Designing a minibinder for a Caldibacillus debilis antiterminator

The target is a transcriptional antiterminator from Caldibacillus debilis, or possibly one domain of it. Its binding site is mostly helical, with patches of leucine, isoleucine and methionine set among polar and charged residues.

Target sequence: MIMRFQELTTRLELLQEQGLINEKVCRVTESVFEELARLVKKDSIEQAEMVFTHLPLALMRIVNGENIDRPDPFILEEMKRSEHFPVAETLVHFIEKLWEKSLPQGEKDFLYIHFINLLNINQGGDELEDCHRGTSGEEGDRRKN

The starting binder, 63 residues with two helices: PPPPPFSRRFFLSTFRQALMDAVEIFDELEEKGDPDPEVIPELEKILEELLEELREYAESVSD

The two are predicted to dock like this:
Amino acid sequence: MIMRFQELTTRLELLQEQGLINEKVCRVTESVFEELARLVKKDSIEQAEMVFTHLPLALMRIVNGENIDRPDPFILEEMKRSEHFPVAETLVHFIEKLWEKSLPQGEKDFLYIHFINLLNINQGGDELEDCHRGTSGEEGDRRKN
Amino acid sequence: PPPPPFSRRFFLSTFRQALMDAVEIFDELEEKGDPDPEVIPELEKILEELLEELREYAESVSD
């Protein structure tokens, strides 16, 4: 599934007109879409629905003074091992600059997870691994990352 | 059995959270009691697109 900017803006306008999100949330969400599109060098983003359903509502939870629990520690450990984690951190810092304050840790953690998943899909994480794999003797009990 | 793949468990966590966010939209619209008719097709689109992303993931790991 591919998402384009106009489809996102149409959705956000509807949600805003219904009072579900505010204008600042719309602007931050749209800016994140544009930054992700630039990073993956596409004018549309594959499998973006999870991120762009989550992000505007995560920001509105913060506006409403609500919090969420952090992800399972096992998931957090895998998050930190991802090659995409530094870019995910940069994206969350980008959001915090636009938001003008830091986000609660639980919201940041889920955003990291969403961005890592999206970057892996749009940048072909498997292909990065395969480019340099030798056929060598195999360490059968070593785990892939 | 081998440990769960990073992306599988990771994907399910992200999908579950996105689905919970979609449910929150329904809850808020129910509280308002009179949503704009244009919102319903957009909610259908959100759910349909989430399901398609789950289906695409399931296909990518079944082989």

Every structure and binding outcome here is a computational prediction, and none comes from an assay. Each design is made from, and compared with, the best one so far, called the parent. Residues belong to the binder unless marked as the target's.

1. E38, in the second helix, only grazes target L14. How is binding affected by E38I? It isn't, really, in the prediction. Isoleucine rests against target L14, and D36 no longer sits near the like charge of target E17, but neither change seems to count for much. The parent stays.

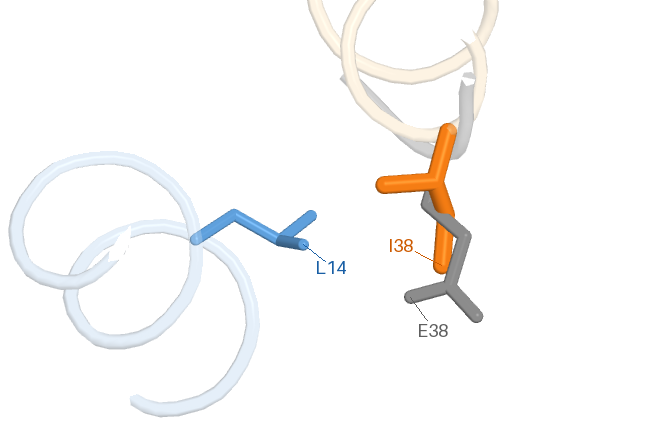
E38I beside target L14, with the old side chain in gray, the new one in orange and the target in blue. Only one of the repeated predictions is pictured each time, with dashes for its possible hydrogen bonds; only those that persist from model to model count as bonds in the text.

2. K32, in the first helix, lies against target Q18 and G19 and hydrogen-bonds to the former's backbone. Does K32M do anything to binding at all? Not really: it is predicted to be neutral, and is not kept. Methionine meets target L20 instead, perhaps an even trade of polar for hydrophobic contact.

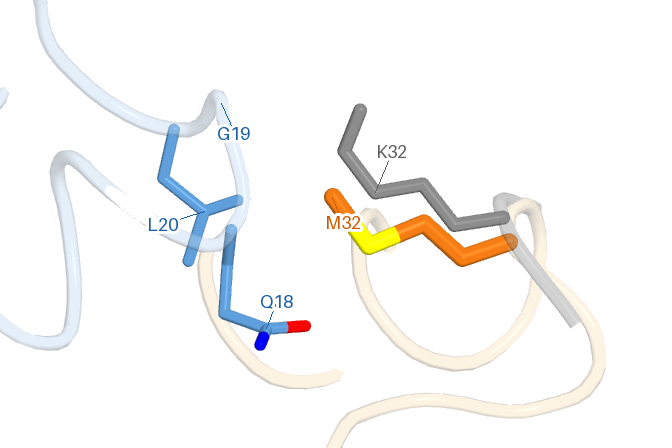
K32M with target Q18, G19 and L20.

3. E44, in the second helix, has no lasting contact with the target. Does binding get worse or better with E44A? Better, the prediction says, and this becomes the parent. Alanine makes no lasting contact either, though K32 now reaches target L20. The contacts explain little, but alanine's preference for helices may help.

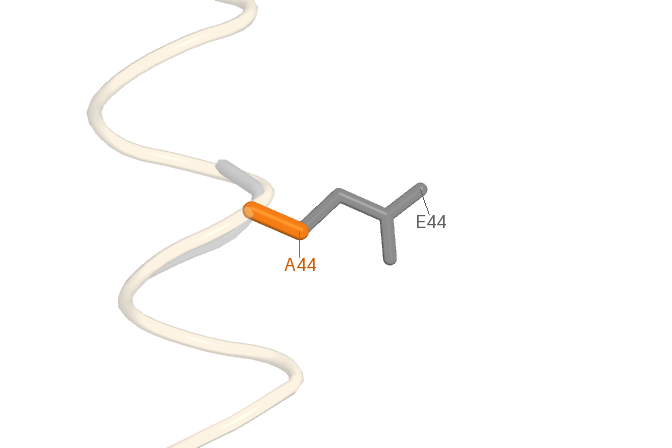
E44A, with no target residue close enough to draw.

4. In the second helix, V39 touches target Q18, E42 meets target L14 and forms a salt bridge with target R11, and E56 hydrogen-bonds to the backbone of target M1. What happens when the binder carries V39Y/E42K/E56D? Predicted binding deteriorates sharply, and the binder can no longer be placed reliably. Lysine facing arginine is a plausible cause, though no mutation is isolated here.

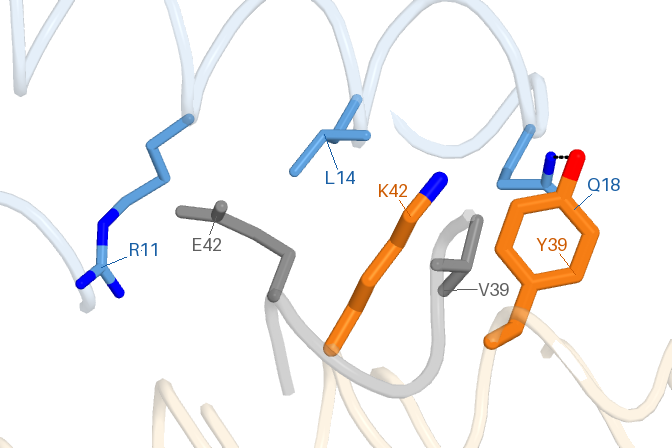
E42K and V39Y with target R11, L14 and Q18.

5. F6, in the opening loop, leans on target N120 in this parent. How is binding affected by F6S? Negatively, as modelled. Serine only brushes target E78, and S13, L29 and K32 lose contacts elsewhere. A large side chain may help settle this loop against the target.

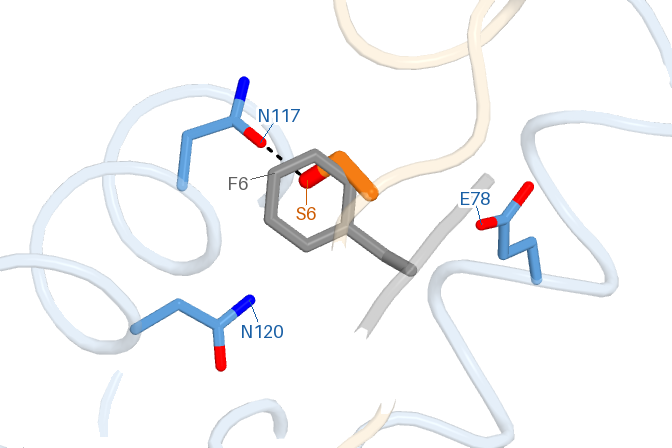
F6S with target E78, N117 and N120.

6. S13, in the first helix, touches target I75. Does S13F do anything to binding? Yes, it is predicted to weaken it. The ring reaches target P71, I75, F110 and I113, but the distant salt bridge from K45 to target E7 disappears. Making room for the ring may shift the whole binder.

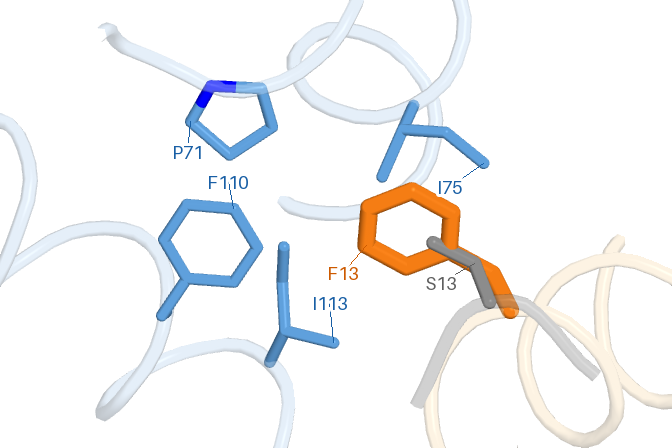
S13F with target P71, I75, F110 and I113.

7. P5 has no lasting contact, Y57 skims target Q47, and K32 meets target L20 and hydrogen-bonds to the backbone of target G19. Is binding worse or better with P5L/K32H/Y57H? Worse, by prediction. L5 finds target N120, while both histidines make only glancing contact. The lost hydrogen bond is a doubtful explanation, since K32M does without one at no evident cost.

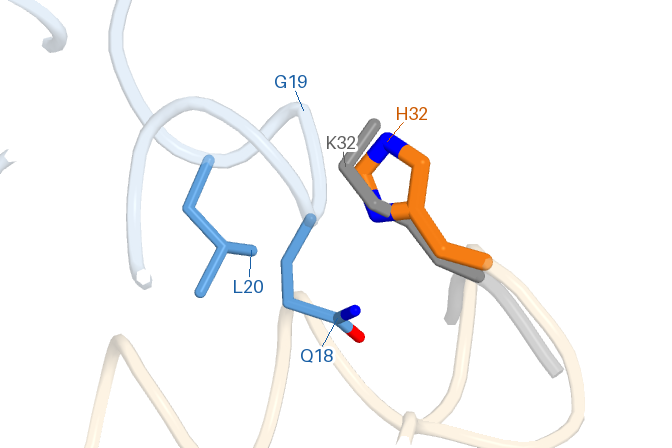
K32H with target Q18, G19 and L20.

8. In the first helix, R9 lies along target F74 and I75, F10 nestles among target I75, E78, M79, I113 and I116, and A22 grazes target T53 and L57. What happens with R9F/F10N/A22N? Modelled binding deteriorates. F9 keeps only target F74, N22 has no lasting partner, and N10 hydrogen-bonds to target N117 but leaves target E78, M79 and I116. Poorer coverage of this largely hydrophobic patch may contribute.

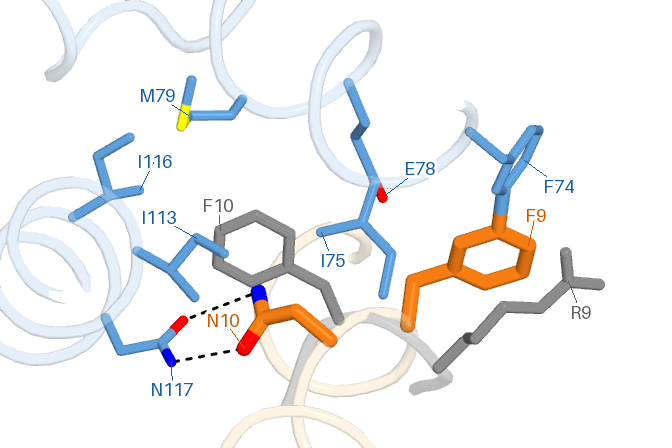
F10N and R9F with target residues including F74, I75, M79, I113 and N117.

9. A18, midway along the first helix, sits against target M50. How is binding affected by A18F? Very negatively, in the prediction. The ring still touches target M50, but F11 loses that contact, F10 loses target I116 and F6 loses target N120. The bulk probably wedges the helix away.

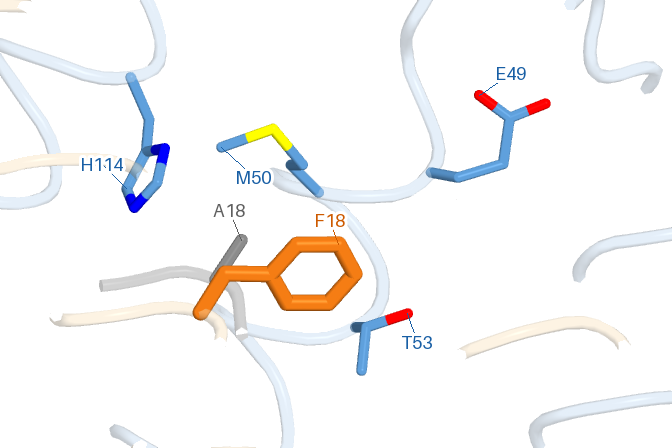
A18F with target E49, M50, T53 and H114.

10. D21 hydrogen-bonds to target H54, touches target L57 and pairs with target R61. E42 pairs with target R11, and P5 has no lasting partner. Does P5Q/D21S/E42D do anything to binding? Yes, it weakens it, as computed. Q5 makes only faint contacts and S21 keeps the hydrogen bond, but both arginine salt bridges are gone, a likely cost that cannot be split between the mutations.

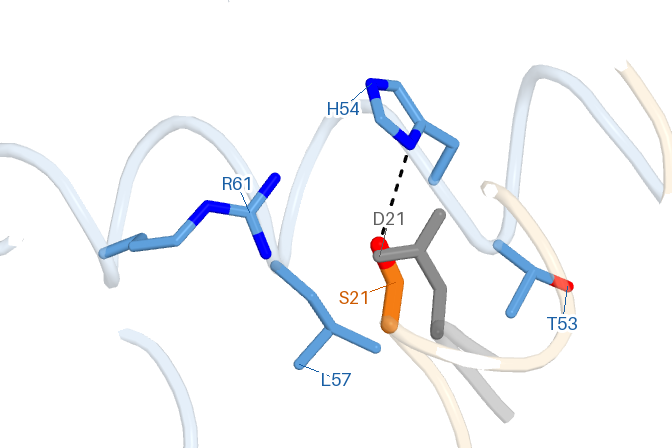
D21S with target T53, H54, L57 and R61.

11. F10 occupies the patch around target I75 and I113, Q17 meets target H54 and F110, and L50 rests on target E49 and M50. Does binding get worse or better with F10K/Q17I/L50K? Far worse, by prediction, with no dependable bound arrangement. Putting charged lysines against hydrophobic surfaces is a likely reason, although Q17I may share the blame.

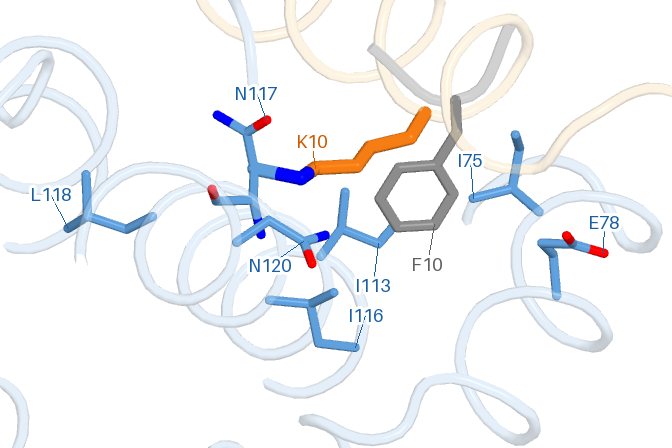
F10K with target residues including I75, E78, I113 and I116.

12. I46, in the second helix, lies against target R11. What happens when the binder carries I46F? Binding is expected to deteriorate. The ring meets target E49 and T53 instead, while F11 and F15 lose target M50. It seems to disturb the close fit around that methionine.

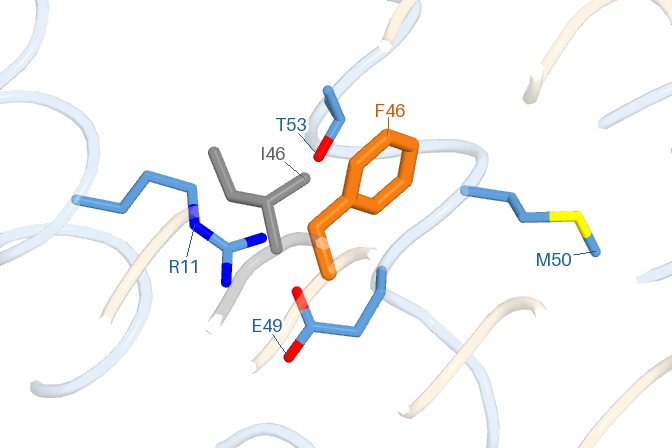
I46F with target R11, E49, M50 and T53.

13. Q17, in the first helix, contacts target H54 and F110. How is binding affected by Q17R? Positively, as modelled, and this becomes the parent. Arginine keeps those partners and adds target I68 and H114, while the backbone of T14 gains a hydrogen bond to target H114. Its longer reach apparently outweighs the nearby like charge of target R61.

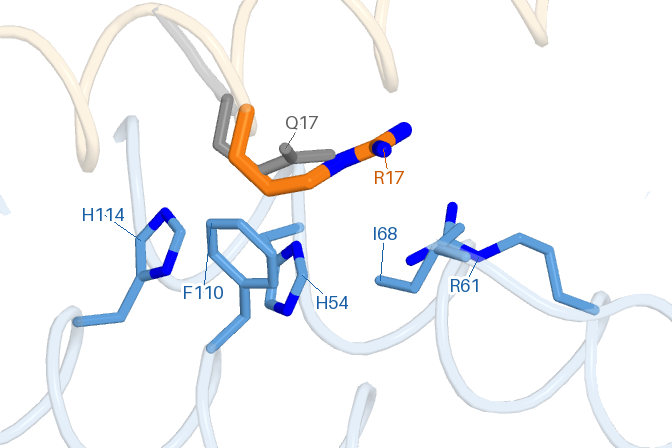
Q17R with target H54, R61, I68, F110 and H114.

14. V39, early in the second helix, touches target Q18. Does V39Y alone do anything to binding? Yes, it is predicted to weaken it. Tyrosine adds target L14, L15 and L20, while distant F6 loses target E78. The contacts do not readily explain the result, though the ring may be too large to sit comfortably.

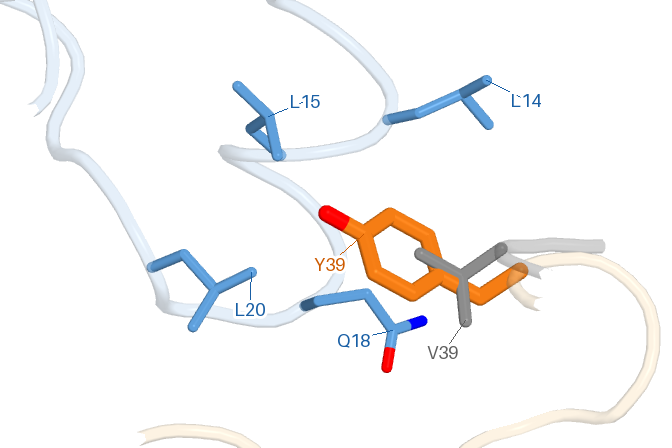
V39Y with target L14, L15, Q18 and L20.

15. P2 has no lasting contact, T14 lies against target H114 and N117, and V39 meets target Q18. Is binding worse or better with P2N/T14G/V39I? Better, the prediction says, and all three pass into the parent. N2 stays free, G14 keeps the backbone hydrogen bond to target H114, and I39 adds target L14. E24 and I25 gain target L57 and L15 respectively, though D21 and E56 lose hydrogen bonds. Snugger packing may be responsible, but no single mutation can be credited.

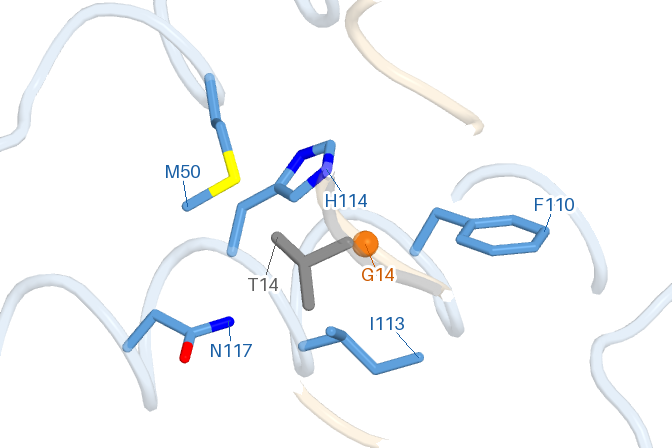
T14G with target M50, F110, I113, H114 and N117.

16. F10 still spans target I75, E78, M79, I113 and I116. What happens when the binder carries F10L? Predicted binding deteriorates. Leucine loses the target isoleucines, although its backbone hydrogen-bonds to target N117 and R9 gains a salt bridge to target E78. The patch seems to need the ring's breadth as well as its hydrophobicity.

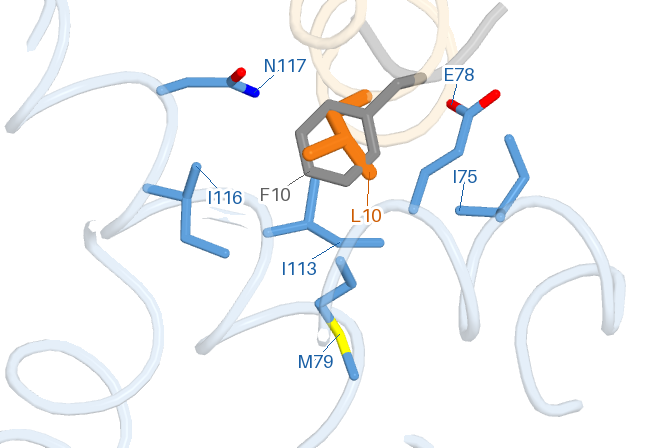
F10L with target I75, E78, M79, I113, I116 and N117.

17. Y57, late in the second helix, has no lasting contact in this parent. How is binding affected by Y57F? Hardly at all, as computed, and the parent stays. Phenylalanine also remains off the target, so the hydroxyl appears dispensable.

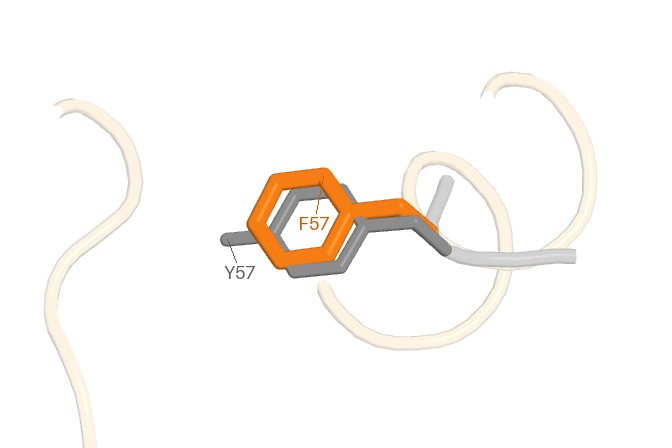
Y57F, with no target residue close enough to draw.

18. S7, in the opening loop, hydrogen-bonds to target E78 through both backbone and side chain. Does S7K do anything to binding? Yes, it is expected to weaken it. Lysine touches target E78 without those bonds or a salt bridge, and P5 and F6 lose target N120. Serine's short-range bonds probably position the loop in a way that opposite charge alone cannot.

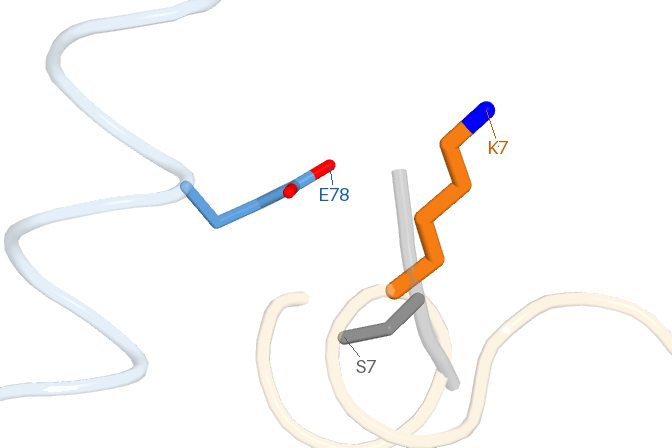
S7K with target E78.

19. F11, in the first helix, rests on target M50. Does binding get worse or better with F11L? Much worse, in the prediction. Leucine loses that methionine and only brushes target N117, while G14 and R17 lose their hold on target H114. The ring likely braces this whole stretch of helix.

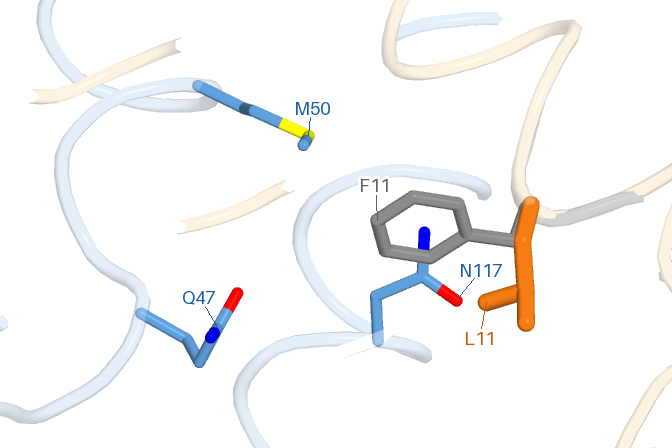
F11L with target Q47, M50 and N117.

The best overall is design 15, which carries P2N/T14G/Q17R/V39I/E44A. It is predicted to bind far better than the starting binder, and its interface is modelled with confidence.

Final sequence: PNPPPFSRRFFLSGFRRALMDAVEIFDELEEKGDPDPEIIPELAKILEELLEELREYAESVSD

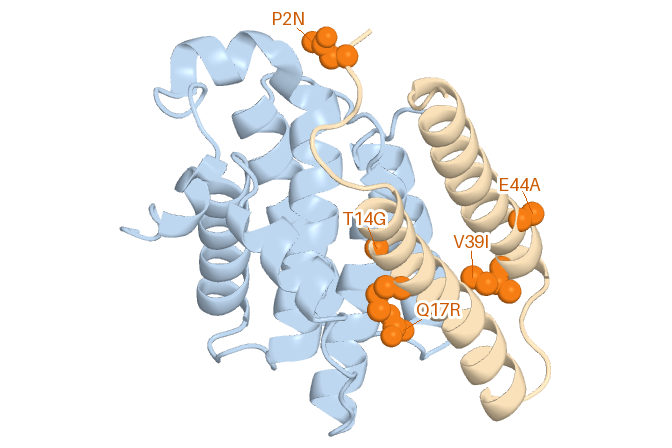
The final complex, with the target pale blue, the binder pale orange and side chains that differ from the start as orange spheres.

Against this target, the predictions favor an aromatic anchor around the start of the first helix: F10 across target I75, M79, I113 and I116, F11 on target M50, and F6 in the loop beside them. Leucine falls short at both 10 and 11. They also favor serine at 7, bonded to target E78, and arginine at 17, reaching target I68 and H114.

On evidence from combined mutations only, the predictions support keeping D21 and E42 opposite target R61 and R11, a hydrophobic residue at 50, glycine at 14 and isoleucine at 39. Away from the interface, alanine is preferred to glutamate at 44, while positions 32, 38 and 57 each tolerate at least one substitution.

The predictions disfavor new aromatic rings at 13, 39, 46 and especially 18, even where a ring touches more of the target. They favor side chains that fit the available space and leave the rest of the interface seated.